The binder covered a surface of the Dacini molybdopterin synthase sulfur carrier subunit where hydrophobic strand residues lie beside a helix end bearing a lysine and a phenylalanine. It was a 124-residue nanobody that approached through CDR1 and CDR3, and both chains are numbered sequentially here.

Target sequence: MSCVAEDNLVEVKVLFFAKAREISGLSSTTFITEQHIHVSKLLNQICQKFAVDSIRDSCVIAINECYCDNLVNLQEGDEVAIIPAISGG

Starting binder: QVQLVESGGGLVQAGGSLKVSCAASGRASYISVMAWFRQAPGKEREFVSGINRDGSTYYADSVKGRFTISRDNTKNTVSLQMDSLKPEDTAVYYCAADLNVPPGIERSEVYDYWGQGTQVTVSS

At the start, the binder's R27 and Y30 lay against the target's L9, while CDR3 spanned the target's strand residues F31 and I32 and helical residues Q48, K49 and F50. Each trial mutated the baseline, meaning the best design so far. All structures and effects on binding were computed, and none has been tested experimentally.

## Trial 1: Y30W

Predicted binding improved after Y30W in CDR1. The tyrosine had packed against the target's L9, and tryptophan reached I32 as well, possibly because its larger ring covered more of the hydrophobic strand surface. The mutation entered the baseline.

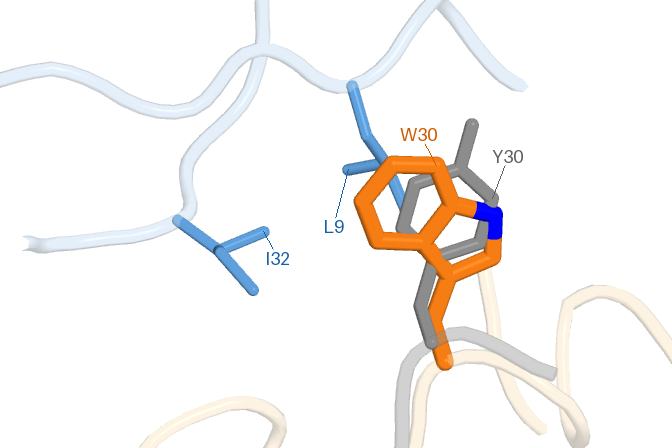
Y30W beside target L9 and I32, with the old side chain gray, the new one orange and target residues blue. Dashes in these pictures mark polar contacts in a single prediction; the text goes by what most predictions agree on, which may be fewer bonds.

## Trial 2: P103I

Modeled binding with P103I in CDR3 improved. Proline had rested on the target's F50. Isoleucine also met S24 and A51, and formed a backbone-to-backbone hydrogen bond with K49, which proline has no amide hydrogen to donate. These gains apparently outweighed losses elsewhere, including binder P102's contact with target F50. The mutation was kept.

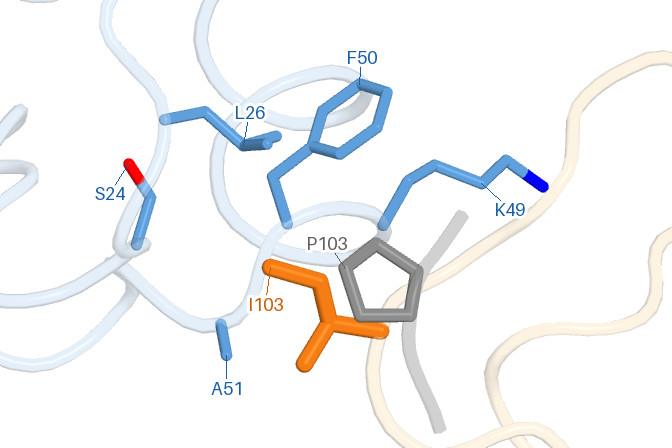
P103I with target S24, L26, K49, F50 and A51.

## Trial 3: R27N and P102S

With R27N in CDR1 and P102S in CDR3, the binder was predicted to bind far more weakly than the baseline. Arginine had paired with the target's E6, hydrogen-bonded to the D7 backbone and packed on L9, whereas the shorter, neutral asparagine only grazed L9. Serine kept proline's contact with target K49, but binder I103 left target A51. Lost arginine contacts or a looser loop could be responsible, and the baseline stayed unchanged.

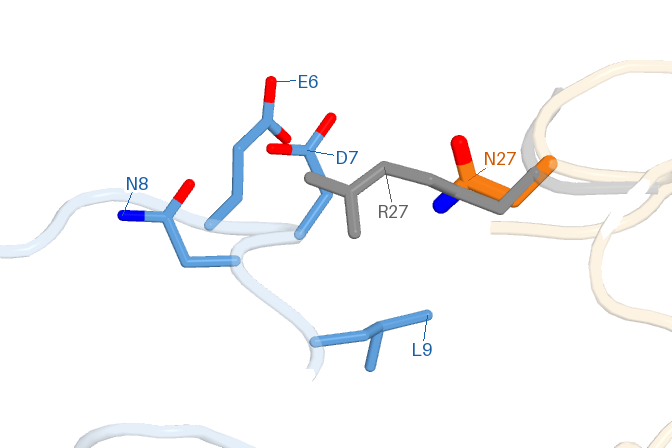
R27N with target E6, D7, N8 and L9.

## Trial 4: N100D

The CDR3 mutation N100D greatly diminished predicted binding. Aspartate retained asparagine's packing on target F31 and I32 and a hydrogen bond to the I32 backbone, and added contact with K49. However, binder R27 lost its bond to target D7, and binder L99 left target L9. A charge may be poorly tolerated against this hydrophobic strand. N100 stayed.

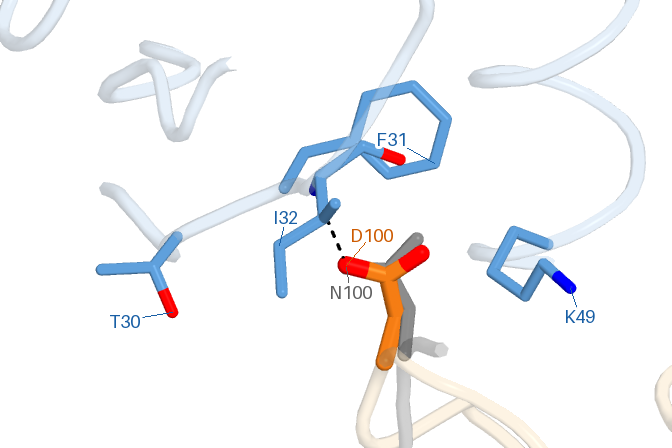
N100D with target T30, F31, I32 and K49.

## Trial 5: N100S and D112G

Computed binding dropped sharply after N100S and D112G, both in CDR3. The mutations replaced the asparagine on the target's strand and the aspartate salt-bridged to its K49. No reliable bound arrangement emerged, and the blame could not be divided between them. Neither was kept.

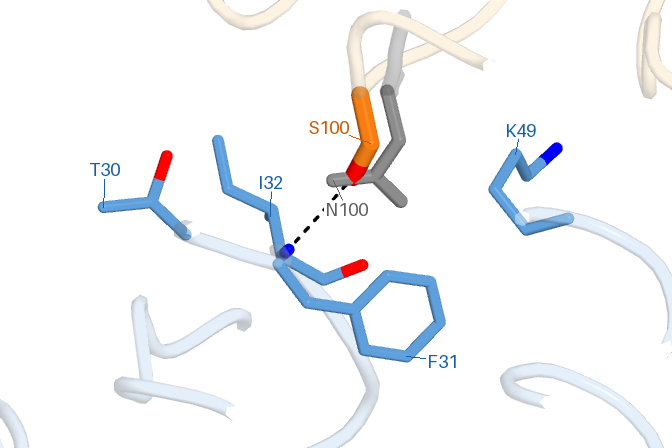
N100S with target T30, F31, I32 and K49.

## Trial 6: N100Y

Modeled binding with N100Y worsened greatly. The complex was too uncertain to show new contacts, but a bulky ring probably could not reproduce the small amide's fit against target F31 and I32. The baseline kept asparagine.

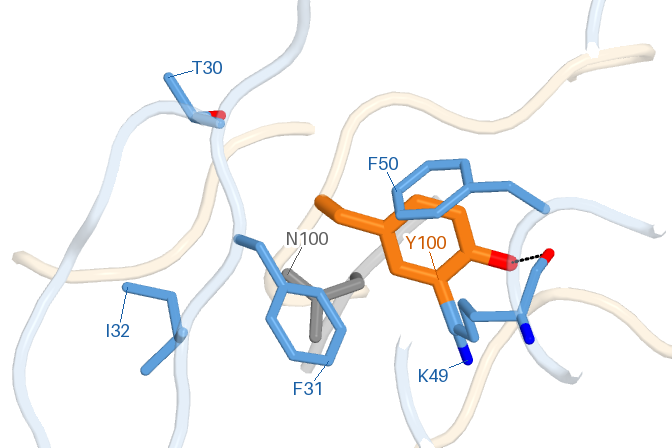
N100Y with target T30, F31, I32, K49 and F50.

## Trial 7: I103E

The I103E binder was expected to bind more weakly than the baseline. Glutamate preserved the backbone bond to target K49 and the packing on F50 and A51, but missed S24. A carboxylate likely suited this largely nonpolar spot less well than isoleucine, which was retained.

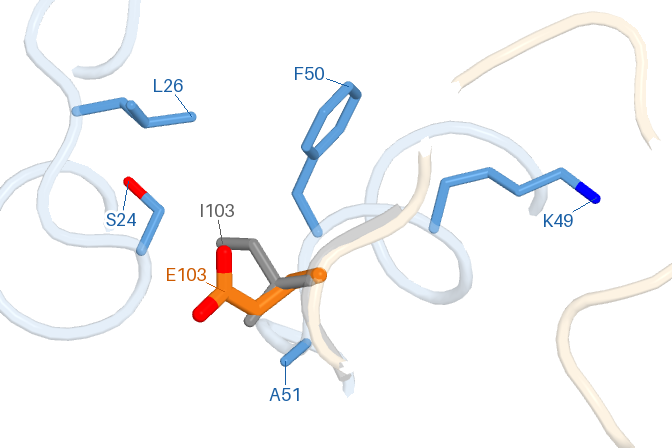
I103E with target S24, L26, K49, F50 and A51.

## Trial 8: W30Y

The reversion W30Y roughly preserved predicted binding. This time tyrosine reached both L9 and I32 on the target, as tryptophan did, so tryptophan's earlier advantage may have depended on the rest of the binder. With no clear gain, W30 remained.

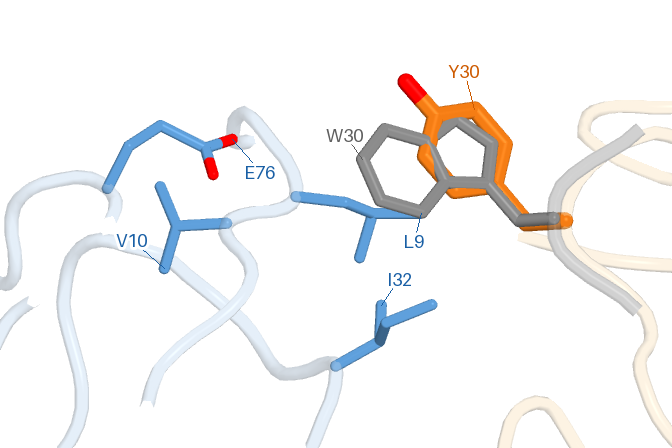
W30Y with target L9, V10, I32 and E76.

## Trial 9: V101L

Predicted binding fell steeply after V101L in CDR3. Valine had only brushed the target's F50, while leucine packed on K49. Meanwhile, binder R27 and L99 both left target L9, and R27 lost its bond to the D7 backbone. The longer side chain may have shifted the binder away from the strand, and it was not adopted.

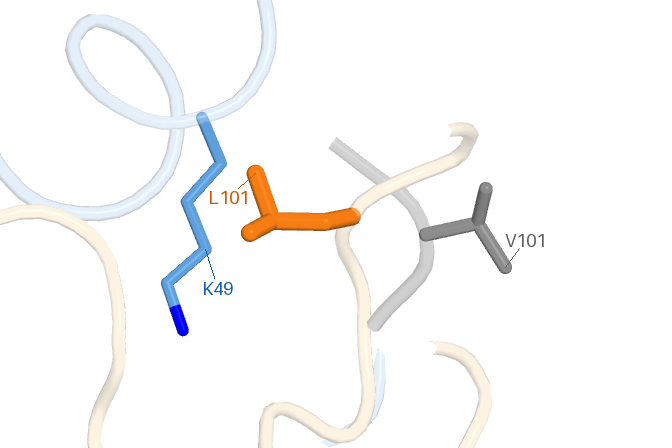
V101L with target K49.

## Trial 10: V110D

Computed binding with V110D in CDR3 became much worse. Aspartate kept valine's backbone hydrogen bond to target K49 and added a bond to Q48. However, binder R107 lost its own bond to the Q48 backbone, D98 stopped packing on target K49, and I103 left target S24. The new bond and small gains elsewhere apparently did not repay this rearrangement, so valine stayed.

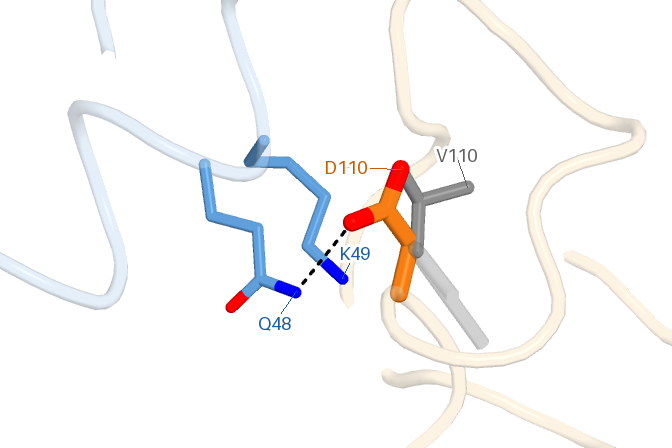
V110D with target Q48 and K49.

## Trial 11: I103Y

The I103Y binder was predicted to bind far more weakly than the baseline. Like glutamate, tyrosine held on to target K49, F50 and A51 but lost S24. Its long, flat side chain may have fitted less closely than branched isoleucine, though the contacts did not explain so large a drop. It was discarded.

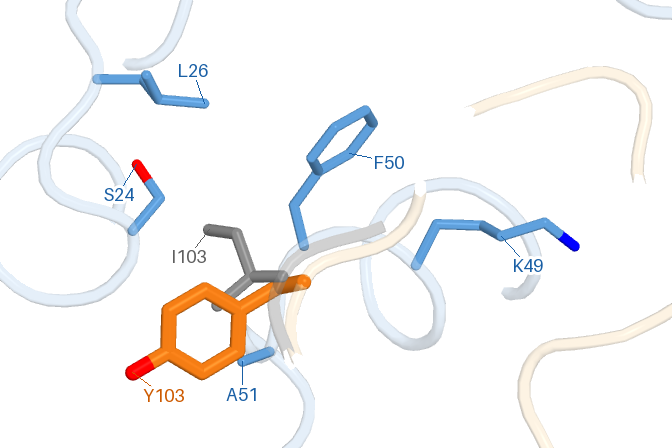
I103Y with target S24, L26, K49, F50 and A51.

## Trial 12: D98P

The CDR3 mutation D98P severely diminished modeled binding, and no dependable complex was obtained. Aspartate had packed against the target's K49 and formed a salt bridge with it. Proline removed that charge and may also have distorted the base of the loop. It was not kept.

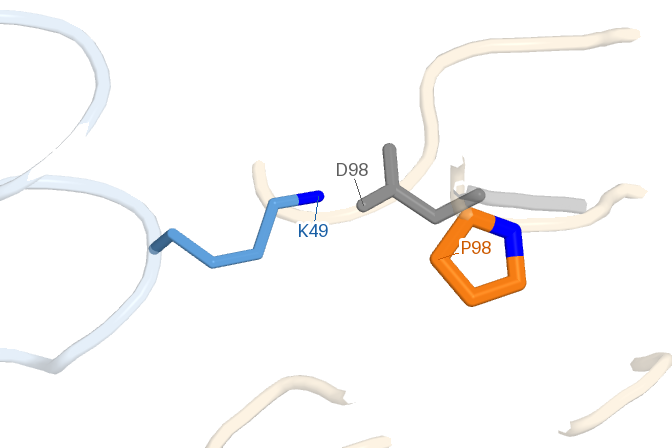
D98P with target K49.

## Trial 13: I103F

Predicted binding was reduced after I103F. Phenylalanine kept the backbone bond to target K49 and the packing on F50 and A51, and binder R27 gained contact with target E6. As with every other residue tried here except isoleucine, target S24 went untouched, suggesting that shape mattered as well as hydrophobicity. I103 remained.

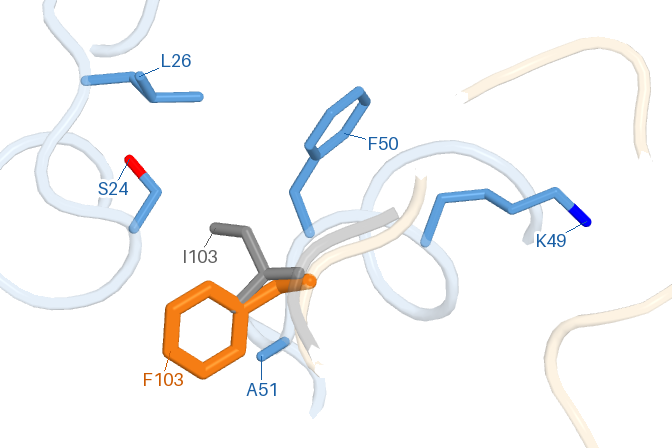
I103F with target S24, L26, K49, F50 and A51.

## Trial 14: L99V

Computed binding with L99V in CDR3 worsened. Leucine had bridged the target's L9 and I32, but valine reached only I32. The shorter side chain probably left part of this hydrophobic patch uncovered, and leucine was retained.

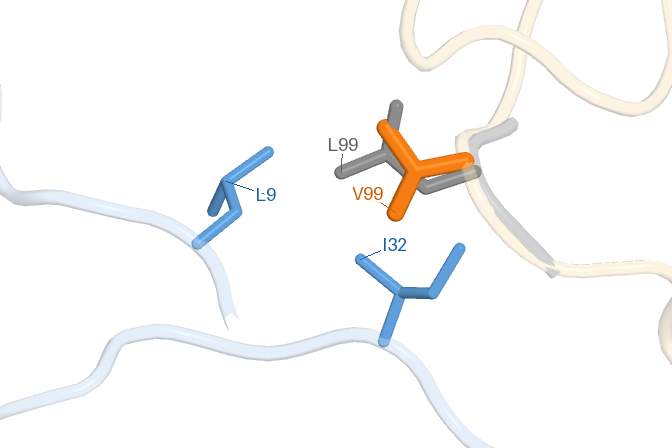
L99V with target L9 and I32.

## Trial 15: S32N and D98E

With S32N in CDR1 and D98E in CDR3, the binder was expected to bind more strongly than the baseline. The serine had made no consistent target contact, and asparagine lightly touched the target's I32. Glutamate kept aspartate's packing and salt bridge with target K49, perhaps at a more comfortable reach. Neither mutation was tried alone, so the credit belonged to the pair, and both entered the baseline.

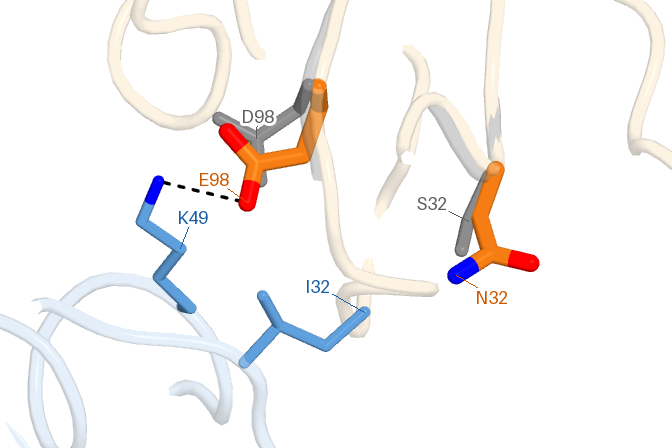
D98E and S32N with target I32 and K49.

## Trial 16: N100D

On the updated baseline, N100D again greatly diminished predicted binding, this time without a trustworthy bound structure. Aspartate matches asparagine in size but is charged and lacks its side-chain hydrogen-bond donor, and either difference could matter beside target F31 and I32. N100 stayed.

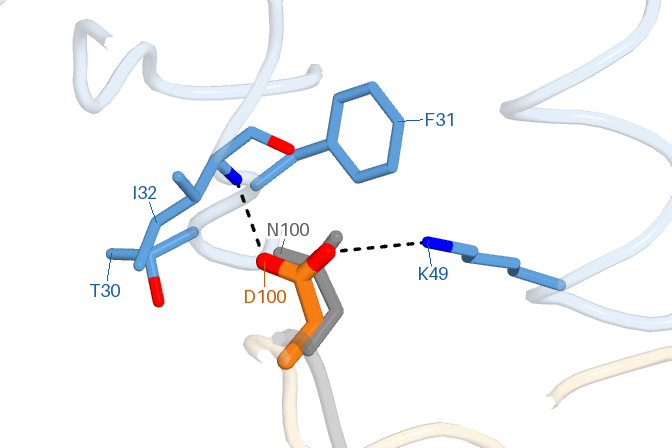
N100D with target T30, F31, I32 and K49.

## Trial 17: D112L

Modeled binding declined after D112L. Aspartate had formed a salt bridge with the target's K49, while leucine made no lasting target contact. Losing the charge pair was the likely cause, and aspartate was kept.

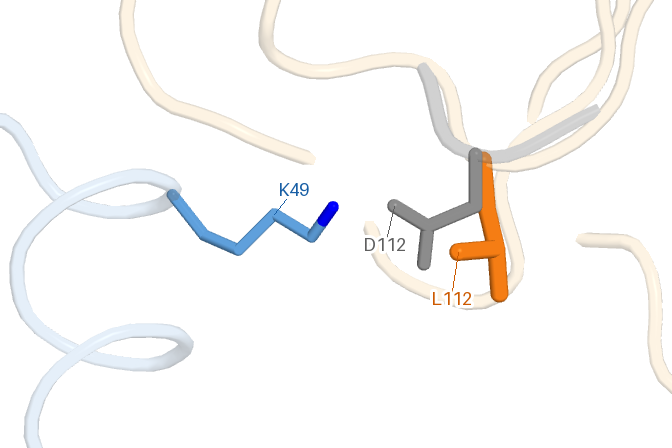
D112L with target K49.

## The final design and the target's preferences

The best design came from trial 15 and carried Y30W, S32N, D98E and P103I. It had a confidently modeled interface and was predicted to bind far better than the starting nanobody.

Final binder: QVQLVESGGGLVQAGGSLKVSCAASGRASWINVMAWFRQAPGKEREFVSGINRDGSTYYADSVKGRFTISRDNTKNTVSLQMDSLKPEDTAVYYCAAELNVPIGIERSEVYDYWGQGTQVTVSS

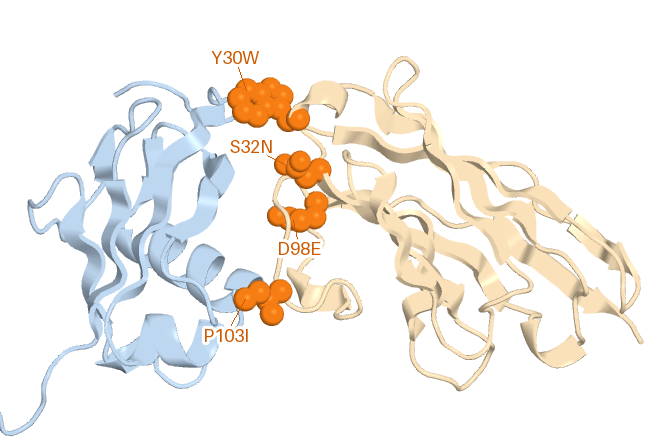
The whole final complex, with the target pale blue, the binder pale orange and side chains that differ from the start as orange spheres.

On the target's strands, the predictions favored covering L9 and I32 with leucine at binder position 99 and an aromatic ring at 30, where tryptophan and tyrosine ended up about equal. They strongly favored asparagine at 100, packed on target F31 and I32 and bonded to the I32 backbone. Binder R27, which held the target's D7 backbone, seemed worth keeping, though it was only changed together with P102.

At the helix end, the predictions favored acids at binder positions 98 and 112 to pair with target K49, with E98 and N32 supported only in combination. They also favored isoleucine at 103, which fitted against target S24, F50 and A51 while bonding to the K49 backbone.

The predictions argued against aspartate or tyrosine at binder position 100, proline at 98, a shorter side chain at 99, leucine at 112, and proline, glutamate, phenylalanine or tyrosine at 103. They also preferred valine at 101 and 110, where the replacements each gained a local contact while disturbing others across the interface.